A nanobody against a bacterial nucleotidyltransferase domain protein, substitution by substitution

The target is a polymerase beta nucleotidyltransferase domain-containing protein from Bacteria, and the binder is a nanobody; each chain is numbered sequentially from its first residue.

Target: MTHLDKEAIKKDVVRCLAGAKEIRRIVVFGSFLTADAPNDIDVAVFQESKAPYLELAMKYRKMLRPVYRKIAVDVIPVRPEPEQTSFLGEIEAGEVVYER

Starting binder, our first template: QVQLVESGGGLVQAGGSLRLSCVVSGSFTSIIQAGWYRQAPGKQRELVAAIGITGRADYVDSVKGRFTISKDNAKKTVYLQMNSLKPEDTADYFCNLDLRGDDFIDVWGQGTQVTVSS

Everything I say about structure or binding comes out of a prediction model; none of it has been measured at the bench.

Round one makes two substitutions, Asp58 to Gln and Phe104 to Asn. In the template, Asp58, in CDR2, rests against the target's Tyr53 and forms a salt bridge with its Arg61. Phe104, in CDR3, lies against Arg65. The double variant is far inferior by the score, so the template stays. The model no longer places the binder reliably, and there are no new contacts to read. Gln is longer than Asp as well as uncharged, so fit may matter as much as charge, and the pair cannot be split here.

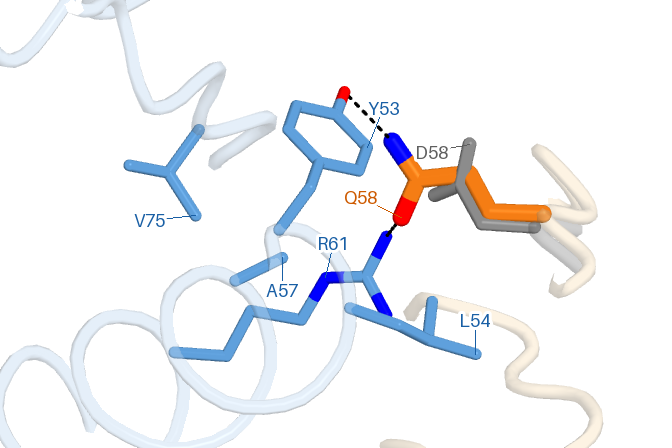
Close-up of Asp58 to Gln, old side chain gray and new one orange, with target residues including Tyr53, Leu54 and Arg61 in blue. The close-ups each come from a single predicted structure, whose polar contacts are dashed; only those that persist from model to model count as bonds in the text.

Round two changes Thr54 to Ile. Thr54 sits in CDR2 and touches the target's Asp74. Predicted affinity is essentially unchanged, and the template is kept. Ile54 still lies against Asp74. The two side chains are similar in size and both branched, which probably explains why the swap matters so little.

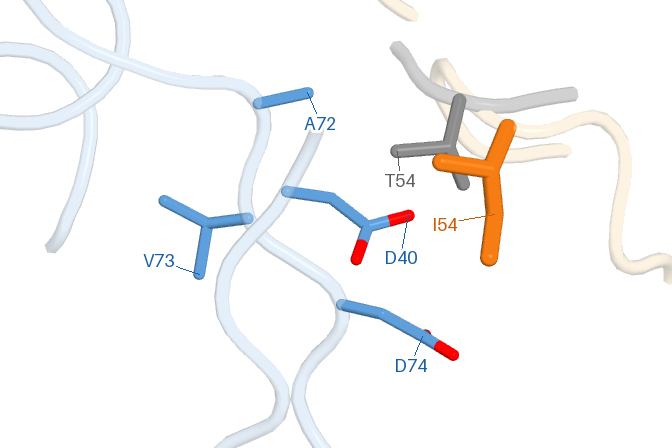
Close-up of Thr54 to Ile, with target residues Asp40, Ala72, Val73 and Asp74.

Round three pairs Arg56 to Thr with Asp98 to Val. Arg56, in CDR2, reaches along Asp74 and Ile76, though it also lies near the like-charged Arg61. Asp98, in CDR3, forms a salt bridge with Arg65. The modelled interface deteriorates severely, and neither substitution is carried forward. No dependable placement remains. Both long-range charges are gone at once, a plausible reason for the loss, but we cannot say which one counts more.

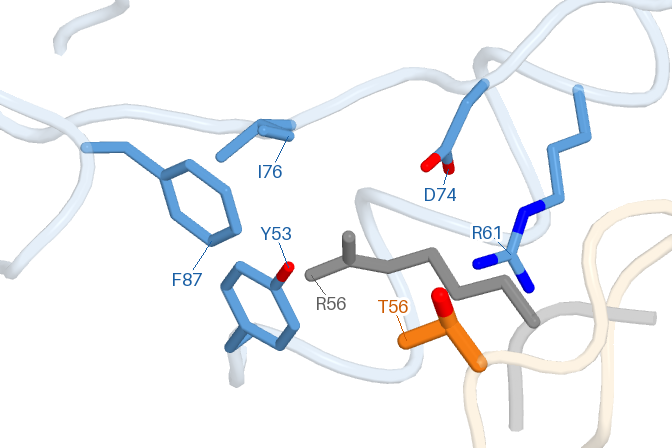
Close-up of Arg56 to Thr, with target residues including Arg61, Asp74, Ile76 and Phe87.

Round four substitutes Ile51 to Tyr and Arg56 to Lys, both in CDR2. Ile51 has only marginal contact with Arg61; Arg56 makes the contacts just described. The variant is inferior by the score, and the template survives. Neither new side chain holds a stable contact, although Gln33 now reaches Met58 and Asp58 reaches Leu54. Lys keeps the positive charge but lacks Arg's broad, flat end group, so charge alone may not be enough at 56. The new Tyr51 could equally be to blame.

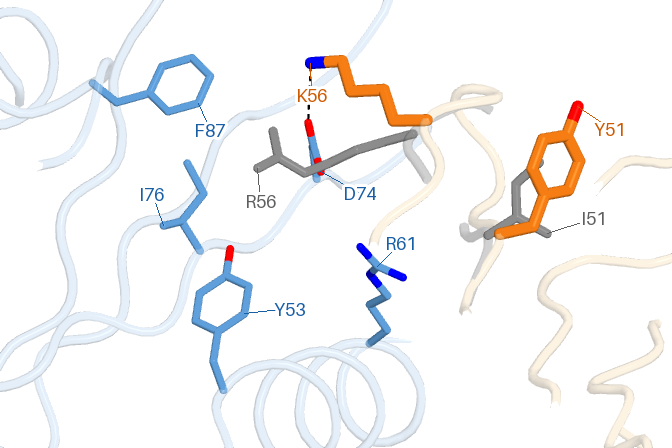
Close-up of Arg56 to Lys and Ile51 to Tyr, with target residues including Tyr53, Arg61, Asp74 and Ile76.

Round five takes position 56 by itself: Arg56 to Asp. The old side chain lies along Asp74 and Ile76. Predicted affinity decreases, and Arg56 stays. Asp56 now sits near Asp74, negative beside negative, and that repulsion is the likely cost. Some contacts appear elsewhere: Gln33 to Met58, Asp58 to Leu54, and an H-bond from Arg100 to the backbone of Tyr68. They do not make up the difference.

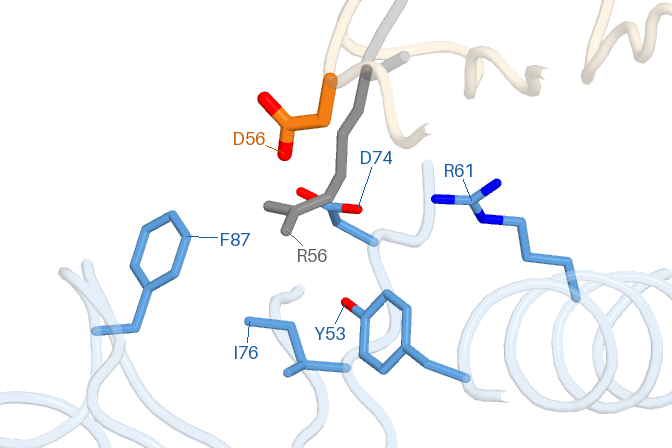
Close-up of Arg56 to Asp, with target residues including Arg61, Asp74, Ile76 and Phe87.

Round six works in CDR3, with Asn96 to Asp and Phe104 to Tyr. Asn96 H-bonds to the target's Lys62, and Phe104 lies against Arg65. The score barely moves, so the template holds. Asp96 turns the H-bond into a salt bridge with Lys62, while Tyr104 keeps the Arg65 contact and adds an H-bond to that residue's backbone. On paper both look like gains. The contacts do not explain why the prediction stays flat.

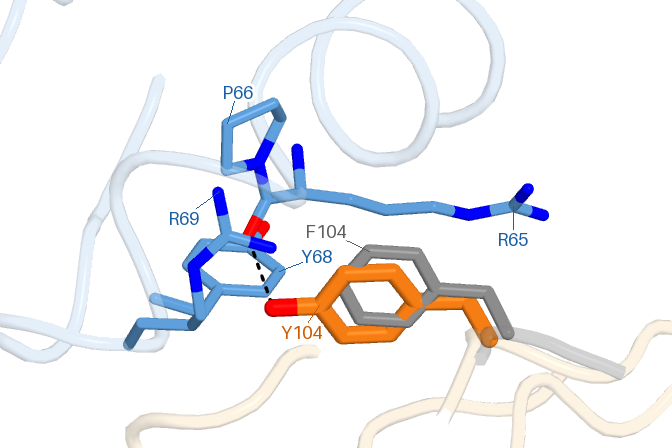
Close-up of Phe104 to Tyr, with target residues Arg65, Pro66, Tyr68 and Arg69.

Round seven repeats Asn96 to Asp, this time with Ile32 to Val. Ile32, in CDR1, packs against Tyr68, and Asn96 again H-bonds to Lys62. The two designs come out about level, and the template remains. Val32 keeps the Tyr68 contact and Asp96 forms its salt bridge. Val is slightly smaller than Ile but just as greasy, which may be why Tyr68 accepts either.

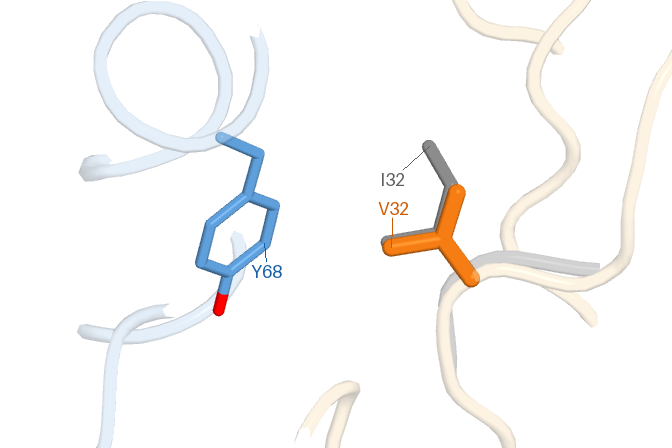
Close-up of Ile32 to Val, with target residue Tyr68.

Round eight changes Gly35 to Arg. Gly35 lies at the end of CDR1 and only grazes Met58. This substitution is expected to hurt badly, and it is dropped. The model finds no trustworthy placement. Arg is very large where there was no side chain at all, and it brings positive charge towards a surface that already carries Lys62; either could be the problem.

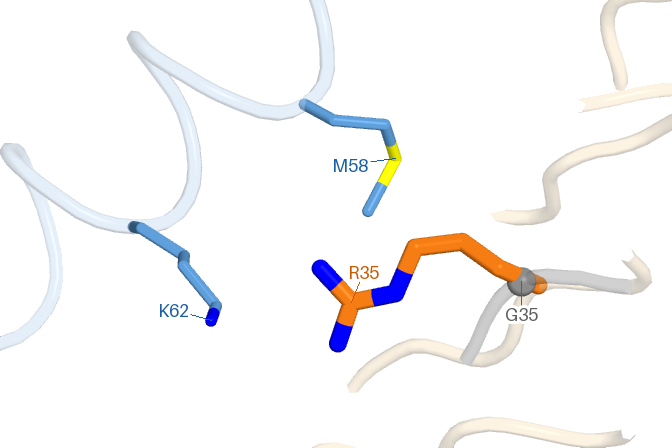
Close-up of Gly35 to Arg, with target residues Met58 and Lys62.

Round nine combines Thr54 to Trp with Arg56 to Gln. Thr54 touches Asp74; Arg56 spans Asp74 and Ile76. The modelled interface deteriorates, and the template stands. The binder's position is again too uncertain to read. Trp is far bulkier than Thr, and Gln gives up Arg's charge, so each is a reasonable suspect and neither is isolated.

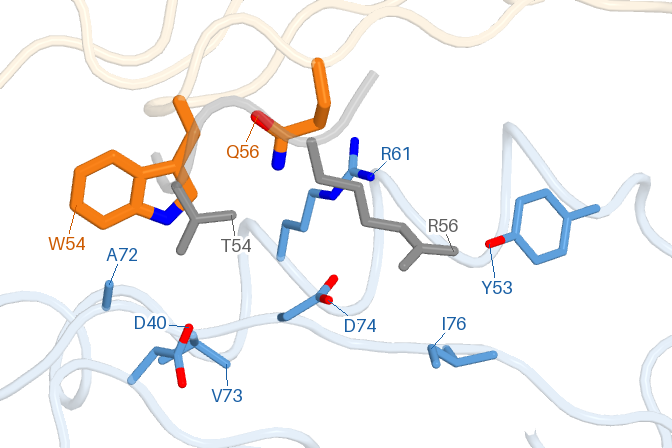
Close-up of Arg56 to Gln and Thr54 to Trp, with target residues including Asp40, Ala72, Asp74 and Ile76.

Round ten pairs Gly35 to His with Arg56 to Lys. Gly35 has its slight brush with Met58, and Arg56 its contacts with Asp74 and Ile76. Predicted affinity decreases, and neither change is retained. No reliable contacts can be listed. His adds bulk at 35, which may crowd the interface, but the Lys at 56 shares the suspicion.

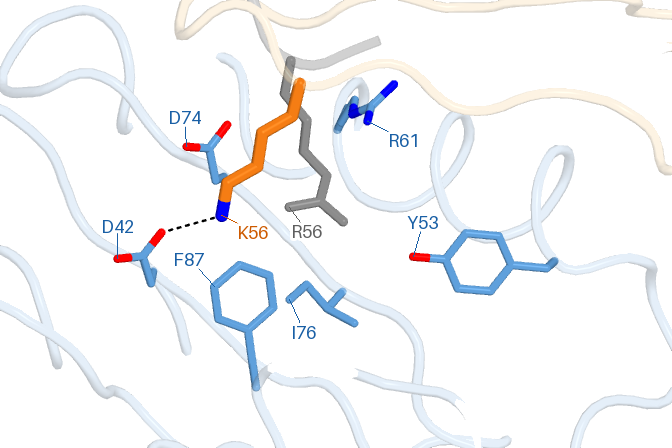
Close-up of Arg56 to Lys, with target residues including Arg61, Asp74, Ile76 and Phe87.

Round eleven tests Gly35 to Phe alone. Again, the starting Gly hardly meets Met58. The variant is inferior by the score, and Gly35 is kept. Phe35 does pack on Met58, and Arg56 picks up Phe87, but Asn96 loses its H-bond to Lys62. A large side chain here probably gains its own contact by disturbing its neighbours.

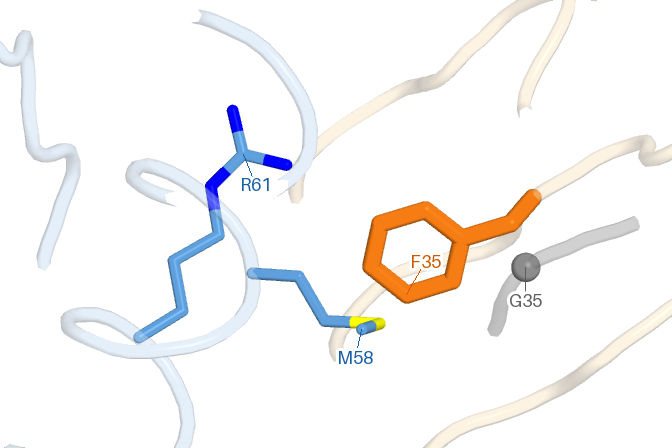
Close-up of Gly35 to Phe, with target residues Met58 and Arg61.

Round twelve isolates Phe104 to Asn, a substitution we met in round one. Phe104 lies against Arg65. This time the prediction hardly shifts, and the template continues. Asn104 has no lasting contact, but Ile105 now packs on Arg65 and Arg100 H-bonds to the backbone of Tyr68, which may compensate. It also suggests that the heavy loss in round one owes more to Gln58, or to the combination, than to Asn104.

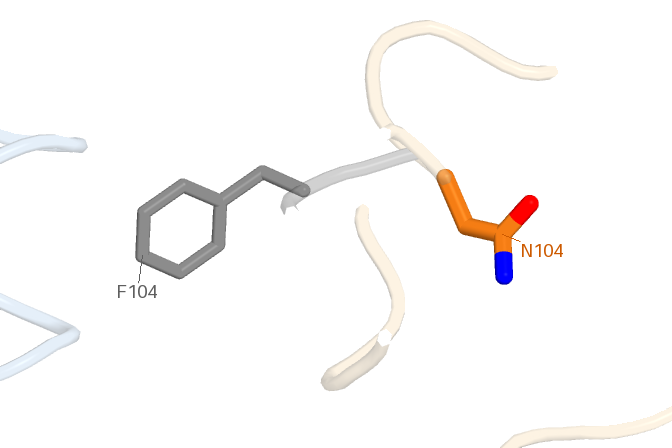
Close-up of Phe104 to Asn, the old binder laid onto the new pose, with no target residue close enough to be drawn.

Round thirteen brings Thr54 to Glu and Asn96 to Asp. Thr54 touches Asp74; Asn96 H-bonds to Lys62. Together they are expected to hurt, and the template is unchanged. Glu54 rests on Ala72, Asp96 makes its salt bridge with Lys62, and Asp58 gains Leu54. Asp96 was harmless in two earlier pairs, so suspicion falls on Glu54, a negative charge brought to the neighbourhood of Asp74.

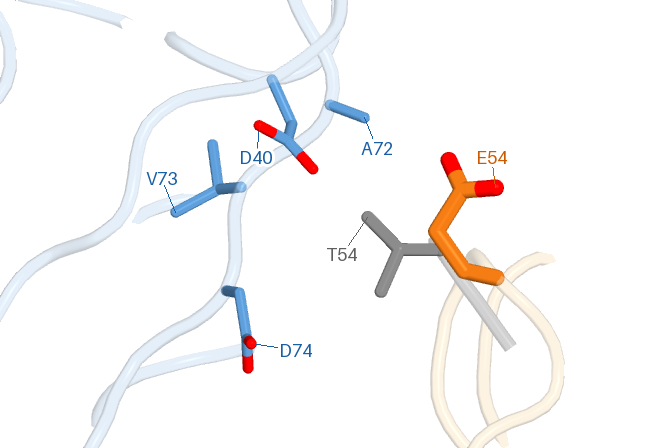
Close-up of Thr54 to Glu, with target residues Asp40, Ala72, Val73 and Asp74.

Round fourteen substitutes Asp58 to Asn and Asn96 to Tyr. Asp58 holds Tyr53 and the Arg61 salt bridge; Asn96 has its H-bond to Lys62. The pair is far superior by the score, and both substitutions enter the template. Asn58 touches Tyr53 and Leu54 and H-bonds to Arg61, while Tyr96 packs on Met58. Gln33 also gains Met58, including an H-bond to its backbone, and Leu47 gains Glu55. A broad aromatic ring against greasy Met58 is an attractive explanation, but the credit belongs to the pair.

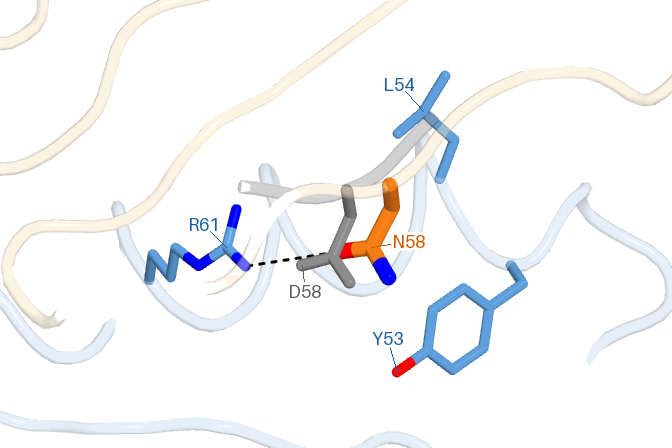
Close-up of Asp58 to Asn, with target residues Tyr53, Leu54 and Arg61.

Round fifteen, on this new template, changes Ile32 to Arg. Ile32 still packs on Tyr68. The modelled interface collapses, and Ile32 stays. No dependable placement survives. Arg puts a positive charge where a greasy side chain sat, close to the target's own Arg65 and Arg69, so repulsion is the likely trouble.

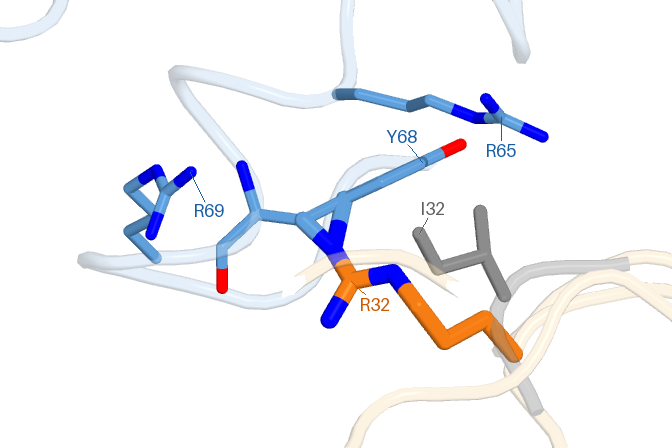
Close-up of Ile32 to Arg, with target residues Arg65, Tyr68 and Arg69.

Round sixteen returns to CDR2 with Asn58 to Ser. Asn58 touches Tyr53 and Leu54 and H-bonds to Arg61. Predicted affinity increases, a plain gain, and Ser58 joins the template. Ser58 keeps only Tyr53, and Ala50 lets go of Leu54. In return, Thr54 H-bonds to Asp74 and Val60 packs on Leu54. The smaller side chain may let the surrounding loop sit better, even though it does less itself.

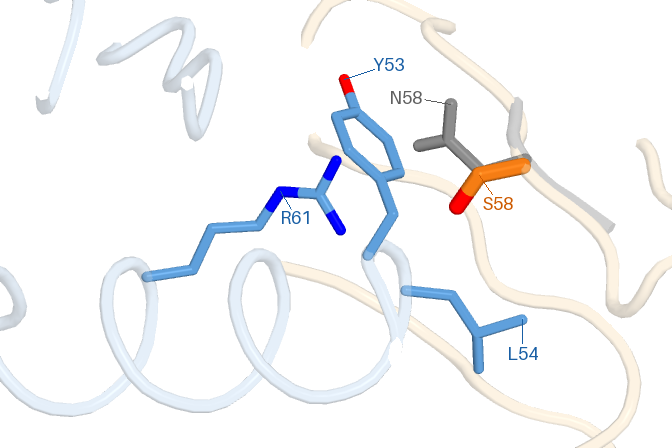
Close-up of Asn58 to Ser, with target residues Tyr53, Leu54 and Arg61.

Round seventeen joins Ile53 to Ser with Asp98 to Leu. Ile53, in CDR2, packs on Tyr68 and Ala72; Asp98 has its salt bridge with Arg65. The result is far inferior, and the template stays. Ser53 keeps Tyr68 but not Ala72, and Leu98 lies against Lys62. The Thr54 H-bond to Asp74, the Val60 contact and the salt bridge from Asp106 to Arg65 also vanish. Losing an acid among basic residues is a likely contributor, but Ser53 is not cleared.

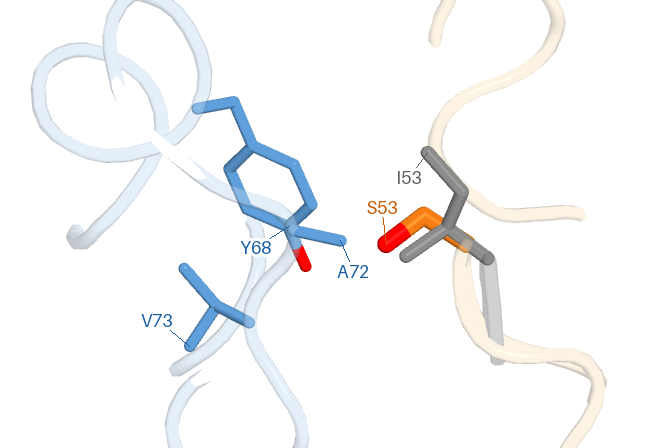
Close-up of Ile53 to Ser, with target residues Tyr68, Ala72 and Val73.

Round eighteen puts Asn back at 58, Ser58 to Asn, and adds Arg100 to Glu. Ser58 touches Tyr53; Arg100, in CDR3, sits near the like-charged Arg69. The pair is expected to hurt, and the template holds. Asn58 recovers Leu54 and the Arg61 H-bond, Ala50 regains Leu54, Val60 loses it, and Glu100 forms a salt bridge with Arg69. Undoing the previous gain at 58 could account for the drop by itself, so the effect of Glu100 stays open.

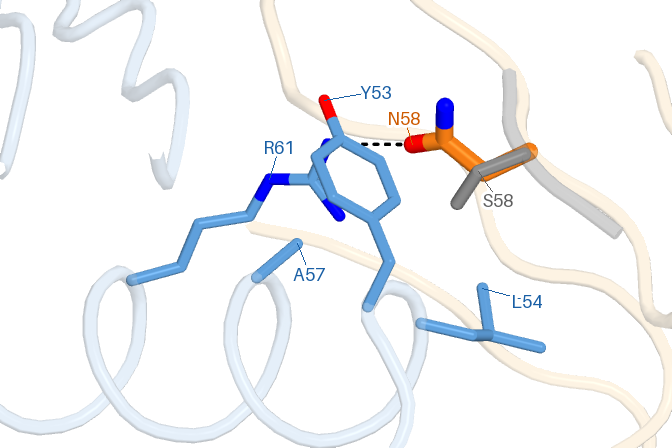
Close-up of Ser58 to Asn, with target residues Tyr53, Leu54, Ala57 and Arg61.

Round nineteen changes Asp106 to Met. Asp106, in CDR3, forms salt bridges with both Lys62 and Arg65. Predicted affinity falls steeply, and Asp106 remains. Met106 still packs on Arg65, but both salt bridges are gone, along with Ala50's contact with Met58 and Val60's with Leu54. An uncharged side chain cannot answer two positive ones, which is the simplest reading.

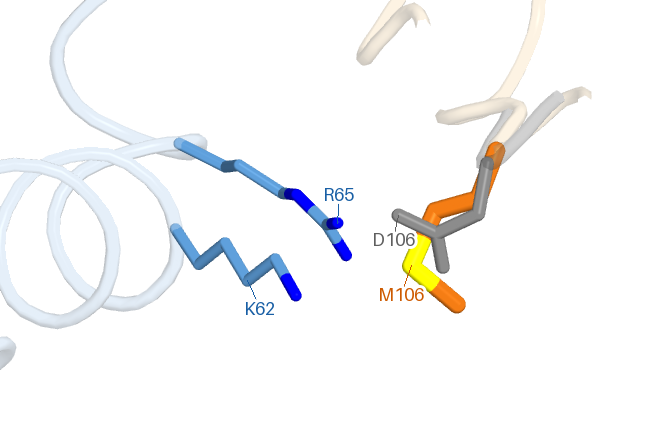
Close-up of Asp106 to Met, with target residues Lys62 and Arg65.

That leaves the template from round sixteen as the best design, far superior to the start by the score. It differs at two positions, Ser58 and Tyr96.

Final binder: QVQLVESGGGLVQAGGSLRLSCVVSGSFTSIIQAGWYRQAPGKQRELVAAIGITGRASYVDSVKGRFTISKDNAKKTVYLQMNSLKPEDTADYFCYLDLRGDDFIDVWGQGTQVTVSS

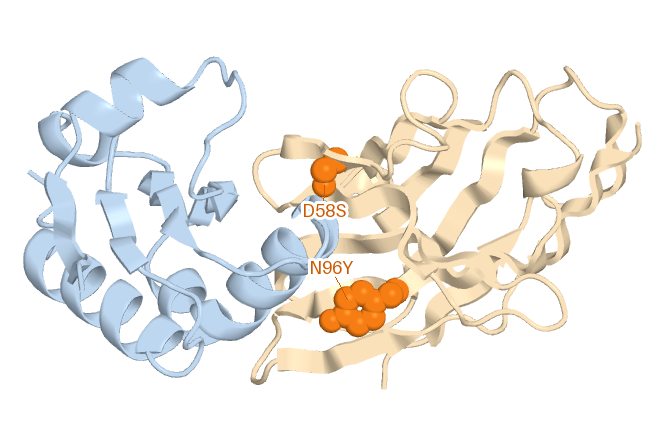
The whole final complex, target pale blue and binder pale orange, with the side chains that differ from the start, Ser58 and Tyr96, as orange spheres.

So what does this target want, as far as the predictions go? Its helices offer a basic patch, Lys62, Arg65 and Arg69, and CDR3 should meet it with acid. Asp106 is the clearest case, since replacing it alone is very costly. Asp98 probably matters too, though both of its replacements came with a partner.

Near Met58, the predictions favor Tyr at 96, with the caution that it arrived together with Asn58. Asp at 96 was neutral in two pairs. At 58, they favor a small, uncharged side chain: Ser over Asn, with the longer Gln suspect but never tested alone. At 35, keep Gly; Phe and Arg each hurt alone, and His did no better in a pair.

At the other edge, around Asp74, keep Arg56, which in the final model forms a salt bridge with that residue. Asp there hurts by itself, and Lys, Gln and Thr all appeared in losing pairs. Position 54 takes Thr or Ile equally well, while Glu and Trp look unwise. Against Tyr68, position 32 wants a greasy side chain, Ile or probably Val, and certainly not Arg. Ile53 is worth keeping until Ser is tried alone.

Position 104 is forgiving, and 100 is unresolved. The broad advice the predictions favor is to place acids opposite the basic patch, keep negative charge away from Asp74, keep added positive charge away from the arginines near Tyr68, and avoid bulk at 35. And judge a substitution by the whole interface: a new contact, even a salt bridge, does not guarantee a better prediction.